The site on this target is built around one tryptophan: a broad, flat aromatic side chain at the end of a helix, where a loop begins. Large aromatic surfaces like this tend to reward greasy partners that lie against them. The target is the bacterial protein VacJ, and the binder is an antibody Fv with a heavy chain (HC) and a light chain (LC).

Target sequence, VacJ: MDSINRQVAVIKPKDPYIKWINSLPGTTDPVSIDELQDDCTAILLPHFDTEQESMNFLKKNFRSIFENELFGWHTDEKDWPKKLSFRLFQEWFEIELHTEVIDFGKGSITIEKY

Starting design, HC and LC: VH: QVQLVQSGAEVKKPGASVKVSCKASGYSFTKYAIHWVRQAPGQGLEYMGWIVPLLGNTNYAQKFQGRVTMTRDTSISTVYMEVRRLRSDDTAVYYCATFFWYSFVWGQGTLVTVSS VL: DIVMTQSPSSLSASVGDRVTITCRASQNIKNRLHWYQHEPGKAPKLLIYAASNLGGGVTSRFSGSGSGTDFTLTISTLQPEDFATYYCLQNYGDLLTFGGGTKVDIK

In silico complex, binder last:
Amino acid sequence: MDSINRQVAVIKPKDPYIKWINSLPGTTDPVSIDELQDDCTAILLPHFDTEQESMNFLKKNFRSIFENELFGWHTDEKDWPKKLSFRLFQEWFEIELHTEVIDFGKGSITIEKY
Amino acid sequence: QVQLVQSGAEVKKPGASVKVSCKASGYSFTKYAIHWVRQAPGQGLEYMGWIVPLLGNTNYAQKFQGRVTMTRDTSISTVYMEVRRLRSDDTAVYYCATFFWYSFVWGQGTLVTVSS
Amino acid sequence: DIVMTQSPSSLSASVGDRVTITCRASQNIKNRLHWYQHEPGKAPKLLIYAASNLGGGVTSRFSGSGSGTDFTLTISTLQPEDFATYYCLQNYGDLLTFGGGTKVDIK
């Protein structure tokens, strides 16, 4: 097992995100928070000495995370929030920071480019 | 690893229907719409529409309205795309894809041949 | 639907040439324009996302520019592996649309 030079932010859905999903046109089967929190997105960050530095990094990089969460459900941006701000991102998602990340995997970490 | 695996090639007569399956693995299936795109021989990529698996909602490109139906079975992480009243110009490779972090991850494609 | 007009539909070029491909949207799509490389029998490969950002693992001889309605893909020094068909894709509207494609052939 190995430590890595990264920390993790887990992006956890909150009620406003769930309400938006359930309000989308044509929805027949509303989703629950349990269904959305079953497998949350985990984002690798550089190591930072303070939580504030980690949050500042996310403040500079949140837009692609937010857009990915929105586009997956609905392509029409007219139904997205009018302005994607970091304040809105934090209202829709809880950012759960974790500094201890240990690789228990056998073999080298592999990277797939998308 | 995000993967989409499609059902095998099909040969159909004009007027019949075809239903192509797309099984997803390696990601949060419920979280991402599945898009369908086709390419006829010698032609460009043609967008057909999308389905959001968990919500069940769909949207079809105008050309396909009334002829295409997309459905899903979330218990087996699978979506289906059906084209009815097939014509010879529906001969194409049909792809499912998901938009994952600014890129489409594509299935391997399903050749549908419509001939009399 | 948002119509994407891509030009040229085909071109012939030699290894080492600079190649420029354009897409024009029928309405303002902001920067929601992506460029893909496609070879028959393979899935399309992302080159440029959001008009100008290089896709993961994509060589820097590819670049994108533009916003609003007019977009350009540039290949600075064409290589043998770049002979393929290129598509723009918009994801601004409720339905995605592709450009007609540009086939780049060896001269």

Residues are numbered sequentially along each chain, not by an antibody scheme. All structures and binding outcomes described here were computed by a structure prediction model; none was measured.

The tryptophan is target Trp73. In the starting design, HC Lys31, Val52, Leu54 and Leu55 packed against it. Nearby, HC His35 and Phe99 and LC Asn91 and Leu96 covered target Phe71, while HC Phe100, Ser103 and Val105 met target Tyr114. The site is also rich in acid: HC Lys31 paired with target Glu69, HC Arg72 with Asp29, and LC Arg32 with Glu67 and Glu77.

In each step, substitutions were made on the parent, the best design so far. Try to guess each outcome before reading on.

## Step 1: HC Gly56 and Phe99, LC Asp94

The substitutions were HC p.Gly56Ala (CDR-H2), HC p.Phe99Val (CDR-H3) and LC p.Asp94Asn (CDR-L3). Gly56 came only lightly near target Thr28, and Phe99 packed on target Phe71. Asp94 made a backbone hydrogen bond to target Thr75 and lay against Asp76, a residue of the same charge.

Computed binding went down sharply, and the parent was kept. The model did not settle on a reliable arrangement of the complex, so no new contacts can be read. Valine offers less surface to Phe71 than phenylalanine, which may have contributed, but the three changes cannot be separated.

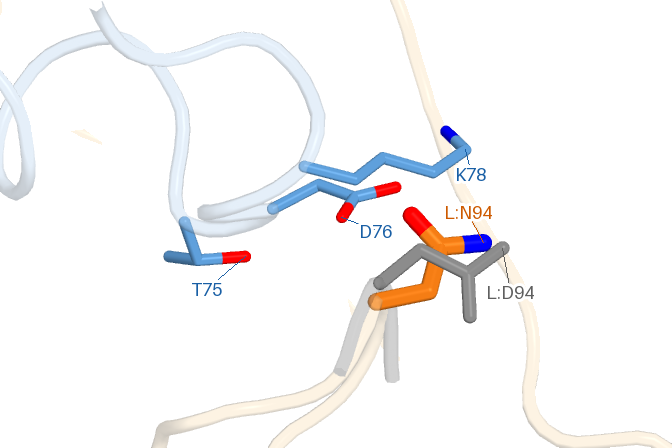
Close-up of LC p.Asp94Asn, with the old side chain gray, the new one orange, and target residues Thr75, Asp76 and Lys78 blue. Throughout, dashed lines are the polar contacts of just the one model drawn; a bond that most other predictions lack is treated as absent in the text.

## Step 2: LC Arg32

A single substitution, LC p.Arg32Phe, was made in CDR-L1. Arg32 formed salt bridges with target Glu67 and Glu77 and also packed on Glu77.

The variant was predicted to bind more weakly, so Arg32 stayed. Phe32 still packed on Glu77, and neighboring LC Lys30 picked up a salt bridge with that same glutamate. The likely reason is charge: phenylalanine cannot pair with acids, and Lys30 apparently made up only part of the loss.

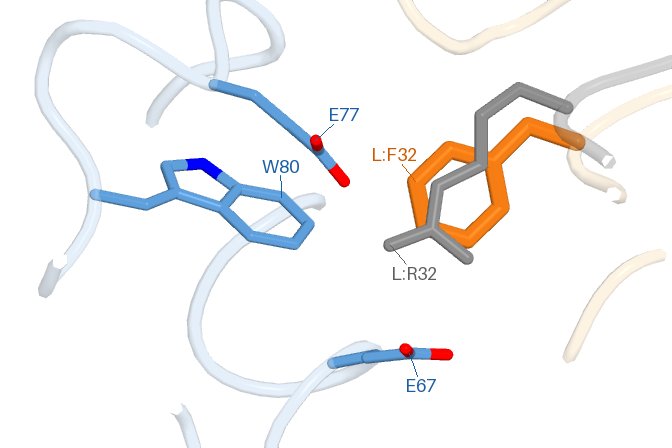
Close-up of LC p.Arg32Phe, with target residues Glu67, Glu77 and Trp80.

## Step 3: HC Tyr32, Phe99 and Phe100

This step combined HC p.Tyr32Arg (CDR-H1) with HC p.Phe99Pro and HC p.Phe100Gln (both CDR-H3). Tyr32 hydrogen-bonded to target Asn68, Phe99 packed on Phe71, and Phe100 packed on Tyr114.

The set was predicted to be tolerated, with computed binding about the same; the parent was not replaced. Arg32 now packed on target Gly72, Pro99 on Phe71 and Gly72, and Gln100 still on Tyr114. HC Lys31 gained a salt bridge with target Asp38, while HC Tyr102 and Ser103 lost packing on Ser64 and Tyr114. Gains and losses may simply have balanced.

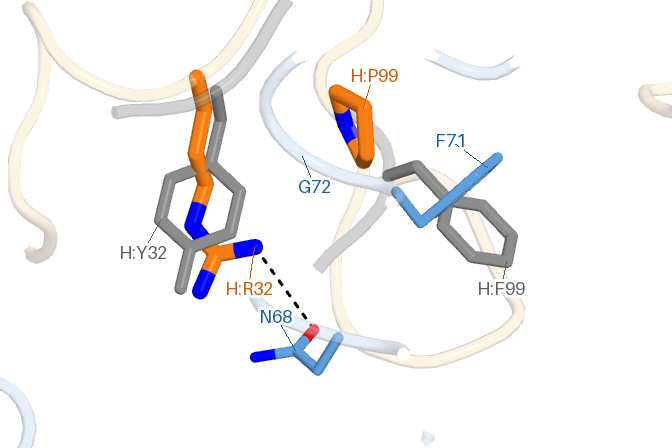
Close-up of HC p.Phe99Pro and HC p.Tyr32Arg, with target residues Asn68, Phe71 and Gly72.

## Step 4: HC Phe99 and Ser103, LC Gly55

The substitutions were HC p.Phe99Asn and HC p.Ser103Asp in CDR-H3, and LC p.Gly55Pro in CDR-L2. Phe99 packed on target Phe71 and Ser103 on target Tyr114; Gly55 had no lasting contact with the target.

The combination was predicted to be severely damaging, and the parent stood. Again the model gave no dependable arrangement. Asparagine is polar and a poor match for the aromatic ring of Phe71, which is a possible cause, though not one this step can isolate.

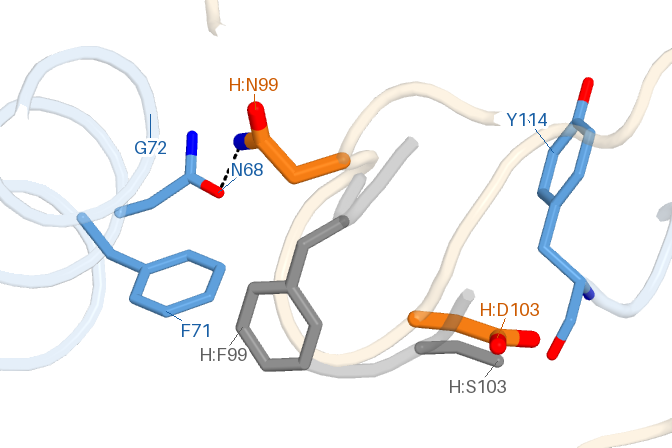
Close-up of HC p.Phe99Asn and HC p.Ser103Asp, with target residues Asn68, Phe71, Gly72 and Tyr114.

## Step 5: HC Val52 and Tyr102, LC Gly93

Here HC p.Val52Ile (CDR-H2), HC p.Tyr102Trp (CDR-H3) and LC p.Gly93Ser (CDR-L3) were made together. Val52 packed on target Trp73. Tyr102 packed on Ser64 and hydrogen-bonded to Glu67. Gly93 was only marginally close to Thr75 and Asp76.

Predicted affinity was higher, and all three substitutions were carried into the new parent. Ile52 kept its place on Trp73, Trp102 packed on Glu67 and Phe71, and Ser93 made a backbone hydrogen bond to Thr75. HC Tyr32 moved its hydrogen bond from Asn68 to Glu69 and packed on Trp73. The added contacts plausibly helped, but no single substitution can be credited.

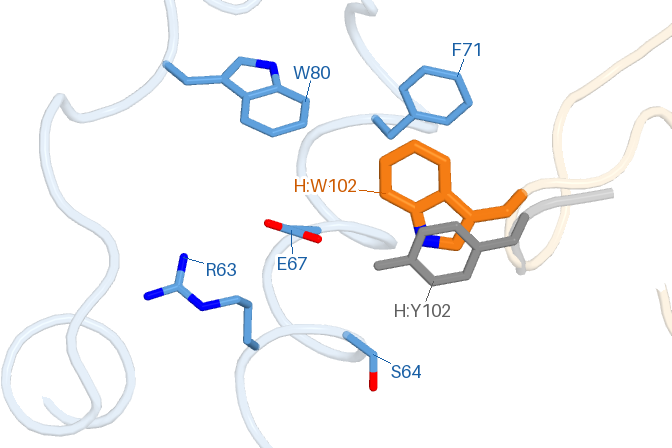
Close-up of HC p.Tyr102Trp, with target residues Arg63, Ser64, Glu67, Phe71 and Trp80.

## Step 6: HC Asn57 and LC Leu96

The pair was HC p.Asn57Lys (CDR-H2) and LC p.Leu96Pro (CDR-L3). The Asn57 side chain hydrogen-bonded to the backbone of target Pro25 and packed on Gly26 and Thr27. Leu96 was just within reach of Thr75.

Computed binding went down, and neither change was kept. Lys57 preserved the bond to Pro25 and added one to target His74, but lost Thr27; Pro96 had no lasting contact. HC Tyr32 lost both Glu69 and Trp73, and HC Ala33 lost its backbone bond with Gly72. Those losses in CDR-H1 may have outweighed what Lys57 gained.

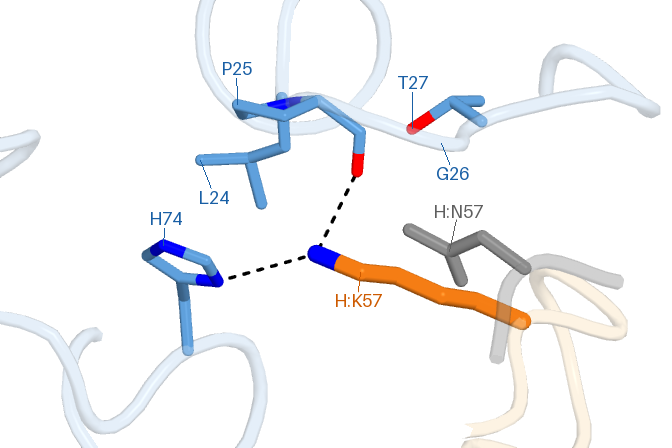
Close-up of HC p.Asn57Lys, with target residues Leu24, Pro25, Gly26, Thr27 and His74.

## Step 7: HC Gly56, LC Ser93 and Asp94

The substitutions were HC p.Gly56Met, LC p.Ser93Trp and LC p.Asp94Val. Gly56 lay at the edge of contact with target Thr28, and Ser93 made its backbone hydrogen bond to Thr75. Asp94 packed on His74 and Asp76, with its charge close to that of Asp76.

The trio was predicted to weaken binding, and the parent was unchanged. Met56 made a backbone hydrogen bond to Thr28. Trp93 kept the Thr75 bond and packed on Asp76 and Lys78, while Val94 bonded to Thr75 through its backbone and packed on Asp76. These local gains do not explain the result. HC Tyr32 again lost Glu69 and Trp73, perhaps because the bulkier side chains shifted the binder.

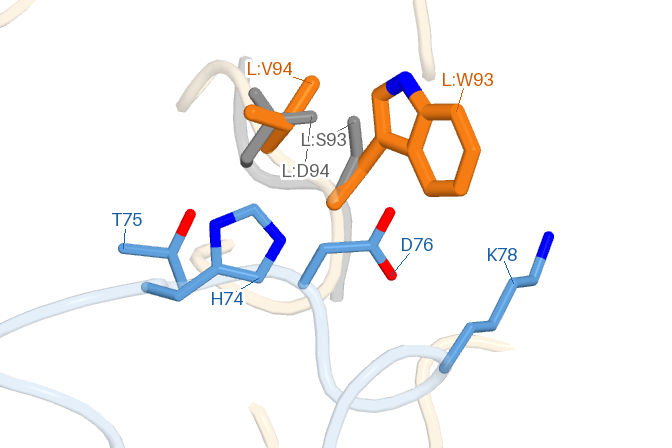
Close-up of LC p.Asp94Val and LC p.Ser93Trp, with target residues His74, Thr75, Asp76 and Lys78.

## Step 8: LC Asp94

LC p.Asp94Glu was tested alone. It keeps the negative charge and lengthens the side chain. Asp94 packed on target His74 and Asp76.

This variant was predicted to bind more weakly, and Asp94 stayed. Glu94 packed on Asp76 but no longer on His74, and HC Tyr32 lost its contacts with Glu69 and Trp73. Since the charge did not change, the extra length is the likelier cause.

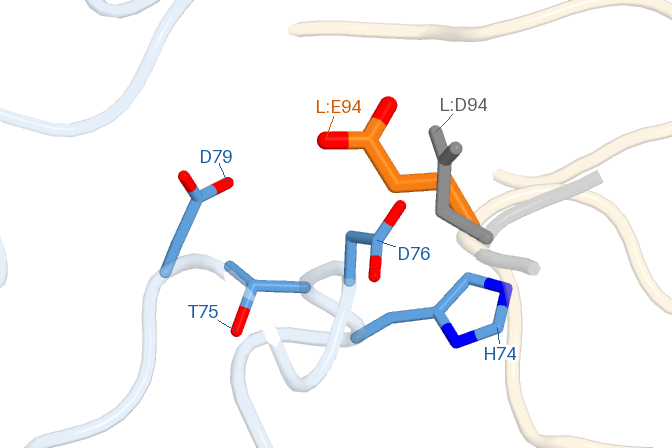
Close-up of LC p.Asp94Glu, with target residues His74, Thr75, Asp76 and Asp79.

## Step 9: HC Ser28, Asn57 and Phe100

Three heavy-chain substitutions were combined: HC p.Ser28Asp (CDR-H1), HC p.Asn57Ser (CDR-H2) and HC p.Phe100Tyr (CDR-H3). Ser28 packed on target Asp39, Asn57 held the Pro25 backbone and packed on Gly26 and Thr27, and Phe100 packed on Tyr114.

Predicted affinity was far lower, and the parent was retained. No trustworthy arrangement emerged. Asp28 would bring a negative charge toward target Asp39, so repulsion is one possible reason, but the other two changes remain equally open.

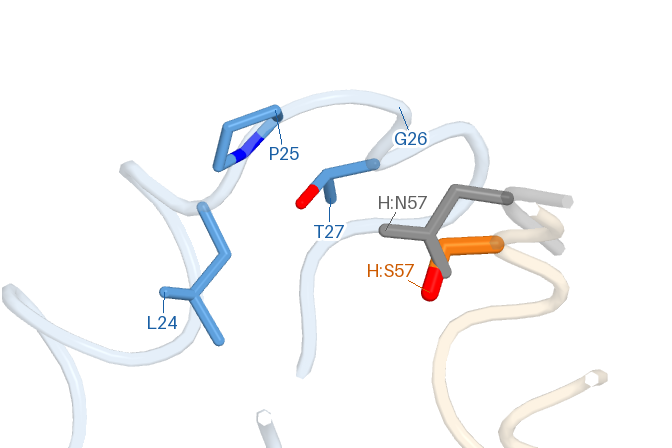
Close-up of HC p.Asn57Ser, with target residues Leu24, Pro25, Gly26 and Thr27.

## Step 10: LC Asn91 and Asp94

LC p.Asn91Leu was paired with LC p.Asp94Glu, both in CDR-L3. Asn91 packed on target Phe71; Asp94 packed on His74 and Asp76.

The pair was predicted to strengthen binding, and both substitutions entered the parent. Leu91 still packed on Phe71. Glu94 kept His74 and Asp76, though its charge now sat near both Asp76 and Asp79. Because Glu94 alone lowered computed binding in step 8, the gain seems to depend on Leu91, whose greasy side chain should suit Phe71 better than polar asparagine.

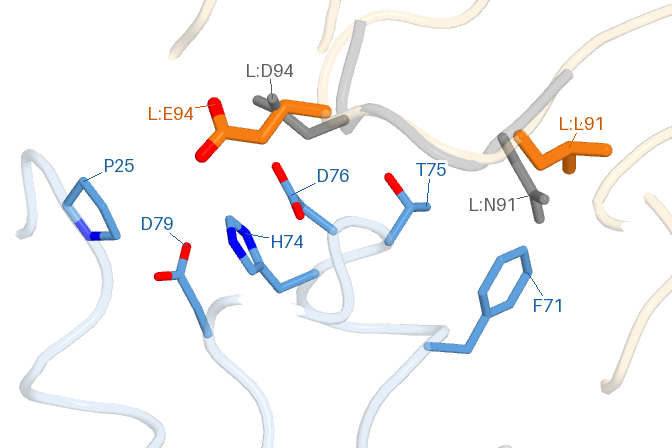
Close-up of LC p.Asp94Glu and LC p.Asn91Leu, with target residues Pro25, Phe71, His74, Thr75, Asp76 and Asp79.

## Step 11: HC Phe29

HC p.Phe29Arg was a single substitution in CDR-H1. Phe29 had no lasting contact with the target.

It was predicted to be advantageous, and Arg29 joined the parent. Arg29 made no lasting contact either. HC Tyr32 gained packing on Glu69, while HC Leu55 lost Leu24 and HC Val105 lost Tyr114. The contacts do not account for the gain; a longer-range attraction between the new positive charge and this acidic site is only a possibility.

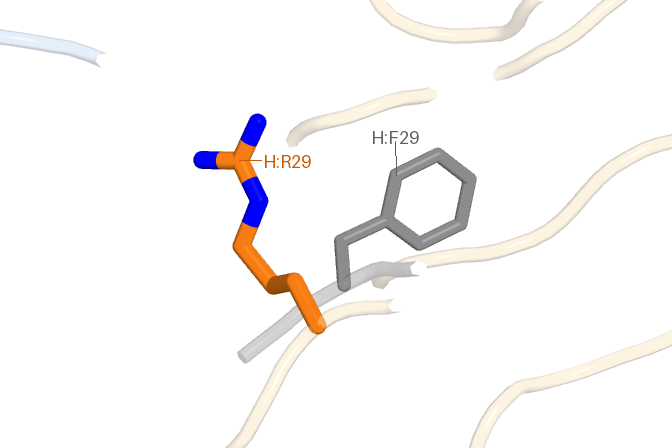
Close-up of HC p.Phe29Arg, with no target residue near enough to be drawn.

## Step 12: HC Asn57

HC p.Asn57Phe was tested alone. Asn57 still hydrogen-bonded to the Pro25 backbone and packed on target Gly26 and Thr27.

Computed binding dropped sharply, and Asn57 stayed. Phe57 packed on Pro25 and Gly26 but made no hydrogen bond. The salt bridge between HC Lys31 and target Glu69 also disappeared. Phenylalanine is larger and cannot replace the polar side chain's bond, which probably explains much of the loss.

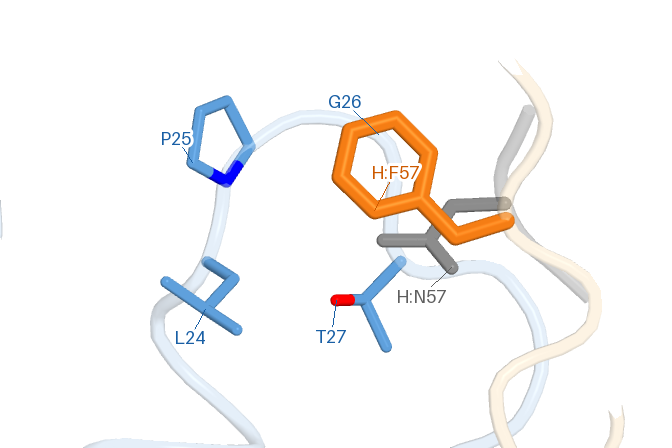
Close-up of HC p.Asn57Phe, with target residues Leu24, Pro25, Gly26 and Thr27.

## Step 13: HC Tyr32, Leu55 and Phe99

The substitutions were HC p.Tyr32Phe, HC p.Leu55Phe and HC p.Phe99Leu. Tyr32 hydrogen-bonded to target Glu69 and packed on Glu69, Gly72 and Trp73. Leu55 packed on Ile21, Thr27, Val31 and Trp73, and its backbone bonded to Thr28 and Asp29. Phe99 packed on Phe71.

The set was predicted to bind far more weakly, and the parent remained. All three new residues kept most of their packing, but Phe32 lost the bond to Glu69 and Phe55 lost its backbone bonds. The lost hydrogen bonds are the likeliest reason, without showing which substitution mattered most.

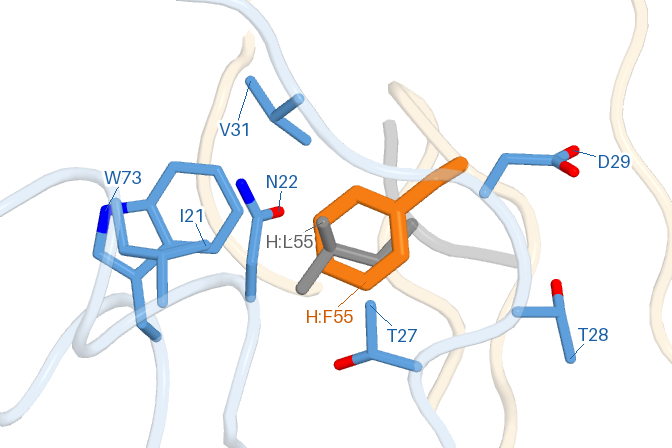
Close-up of HC p.Leu55Phe, with target residues Ile21, Asn22, Thr27, Thr28, Asp29, Val31 and Trp73.

## Step 14: HC Trp101, LC Arg32 and Ser93

This step joined HC p.Trp101Tyr, LC p.Arg32Phe and LC p.Ser93Lys. Trp101 packed on target Ser64, Ile65 and Asn68 and made a backbone hydrogen bond to Asn68. Arg32 paired with Glu77 and bonded to the Thr75 backbone. Ser93 made its backbone bond to Thr75.

Predicted affinity was lower, and nothing was carried forward. Tyr101 lost Ile65, Phe32 kept only packing on Glu77, and Lys93 held the Thr75 bond. Losing the arginine's charge probably contributed, as step 2 suggested when that substitution stood alone.

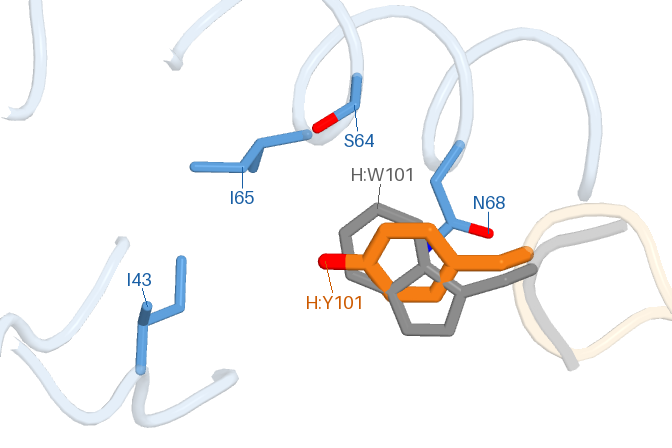
Close-up of HC p.Trp101Tyr, with target residues Ile43, Ser64, Ile65 and Asn68.

## Step 15: HC Ile52 and Trp102

HC p.Ile52Val and HC p.Trp102Tyr restored the starting residues at two positions. Ile52 packed on target Trp73; Trp102 by now had no lasting contact.

Computed binding was essentially unchanged, and the parent kept Ile52 and Trp102. Val52 still packed on Trp73, and Tyr102 also lacked a lasting contact. Valine and isoleucine are close in size and character, which fits the flat result. It also hints that these two positions added little to the gain in step 5, although the parent had changed since.

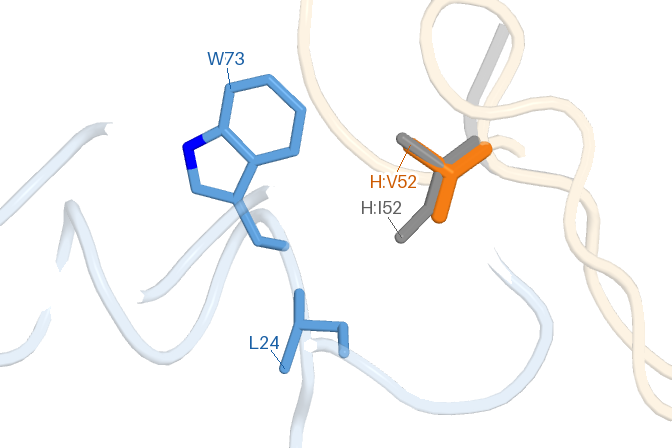
Close-up of HC p.Ile52Val, with target residues Leu24 and Trp73.

## Step 16: HC Asn57, LC Gly55 and Leu96

The substitutions were HC p.Asn57Val, LC p.Gly55Met and LC p.Leu96His. Asn57 held the Pro25 backbone and packed on target Gly26 and Thr27, Gly55 lay just beside Tyr114, and Leu96 packed on Thr75.

The trio was predicted to be severely damaging, and the parent was unchanged. Val57 touched only Thr27, Met55 packed on Tyr114, and His96 stayed on Thr75. Valine has no polar group to bond to Pro25, a likely part of the loss.

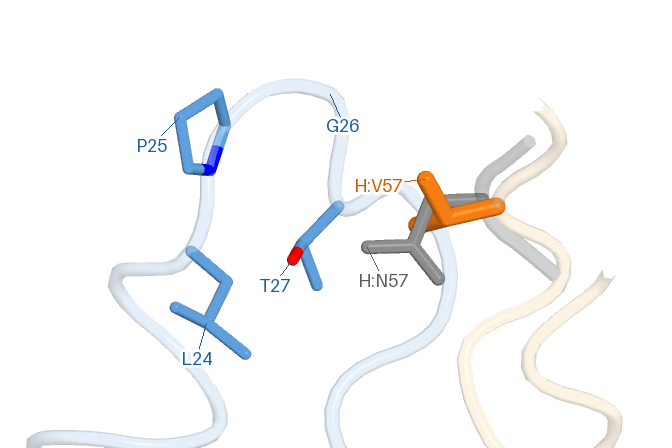
Close-up of HC p.Asn57Val, with target residues Leu24, Pro25, Gly26 and Thr27.

## Step 17: HC Leu55 and Val105, LC Leu96

The last set was HC p.Leu55Tyr, HC p.Val105Ala and LC p.Leu96Lys. Leu55 packed on target Ile21, Thr27, Val31 and Trp73 and made backbone bonds to Thr28 and Asp29. Val105 was barely in range of Tyr114, and Leu96 packed on Thr75.

Computed binding went down steeply, and the parent stood. With no reliable arrangement, the cause stays open; tyrosine's extra bulk and polarity among greasy neighbors may have played a part.

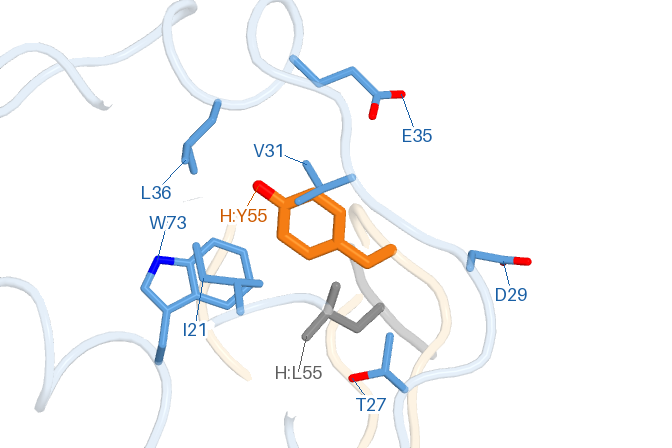
Close-up of HC p.Leu55Tyr, with target residues Ile21, Thr27, Asp29, Val31, Glu35, Leu36 and Trp73.

## The final design

The overall best was the parent set in step 11. It carries HC p.Phe29Arg, p.Val52Ile and p.Tyr102Trp, and LC p.Asn91Leu, p.Gly93Ser and p.Asp94Glu. Its predicted affinity was far higher than that of the starting design, and its modelled interface was confident.

Final design, HC and LC: VH: QVQLVQSGAEVKKPGASVKVSCKASGYSRTKYAIHWVRQAPGQGLEYMGWIIPLLGNTNYAQKFQGRVTMTRDTSISTVYMEVRRLRSDDTAVYYCATFFWWSFVWGQGTLVTVSS VL: DIVMTQSPSSLSASVGDRVTITCRASQNIKNRLHWYQHEPGKAPKLLIYAASNLGGGVTSRFSGSGSGTDFTLTISTLQPEDFATYYCLQLYSELLTFGGGTKVDIK

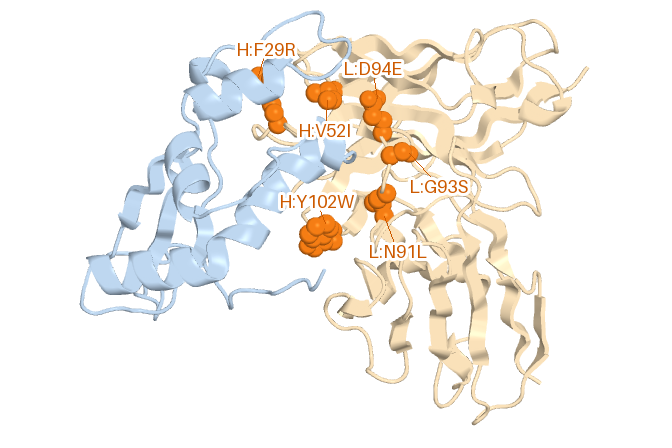
The whole final complex, with the target pale blue, the binder pale orange, and the side chains that differ from the start shown as orange spheres.

## What this target wants from a binder

The predictions favor a greasy cover over target Trp73. HC Leu55 carries much of it, also reaching Ile21, Thr27 and Val31; phenylalanine and tyrosine there appeared only in sets that fared far worse, so the case for leucine is strong but not isolated. At HC 52, valine and isoleucine look interchangeable.

HC 57 favors asparagine, whose side chain holds the Pro25 backbone. Phenylalanine failed there on its own, and lysine, serine and valine all sat in losing combinations.

Target Phe71 favors greasy partners. LC Leu91 looks helpful, and LC Glu94 is best considered only together with it. HC Phe99 is a sensible choice, though proline was tolerated in one set.

The acidic residues favor positive charge. LC Arg32, facing Glu77, is the best supported, since its replacement by phenylalanine lowered computed binding even alone. HC Lys31, paired with Glu69, was never varied. HC Arg29 helped for reasons the contacts do not show.

The predictions advise against bulky or purely greasy side chains at HC 57 and against losing the charge at LC 32. More tentatively, they caution against negative charge at HC 28, near target Asp39, and against replacing LC Leu96, since proline, histidine and lysine there all came in losing sets.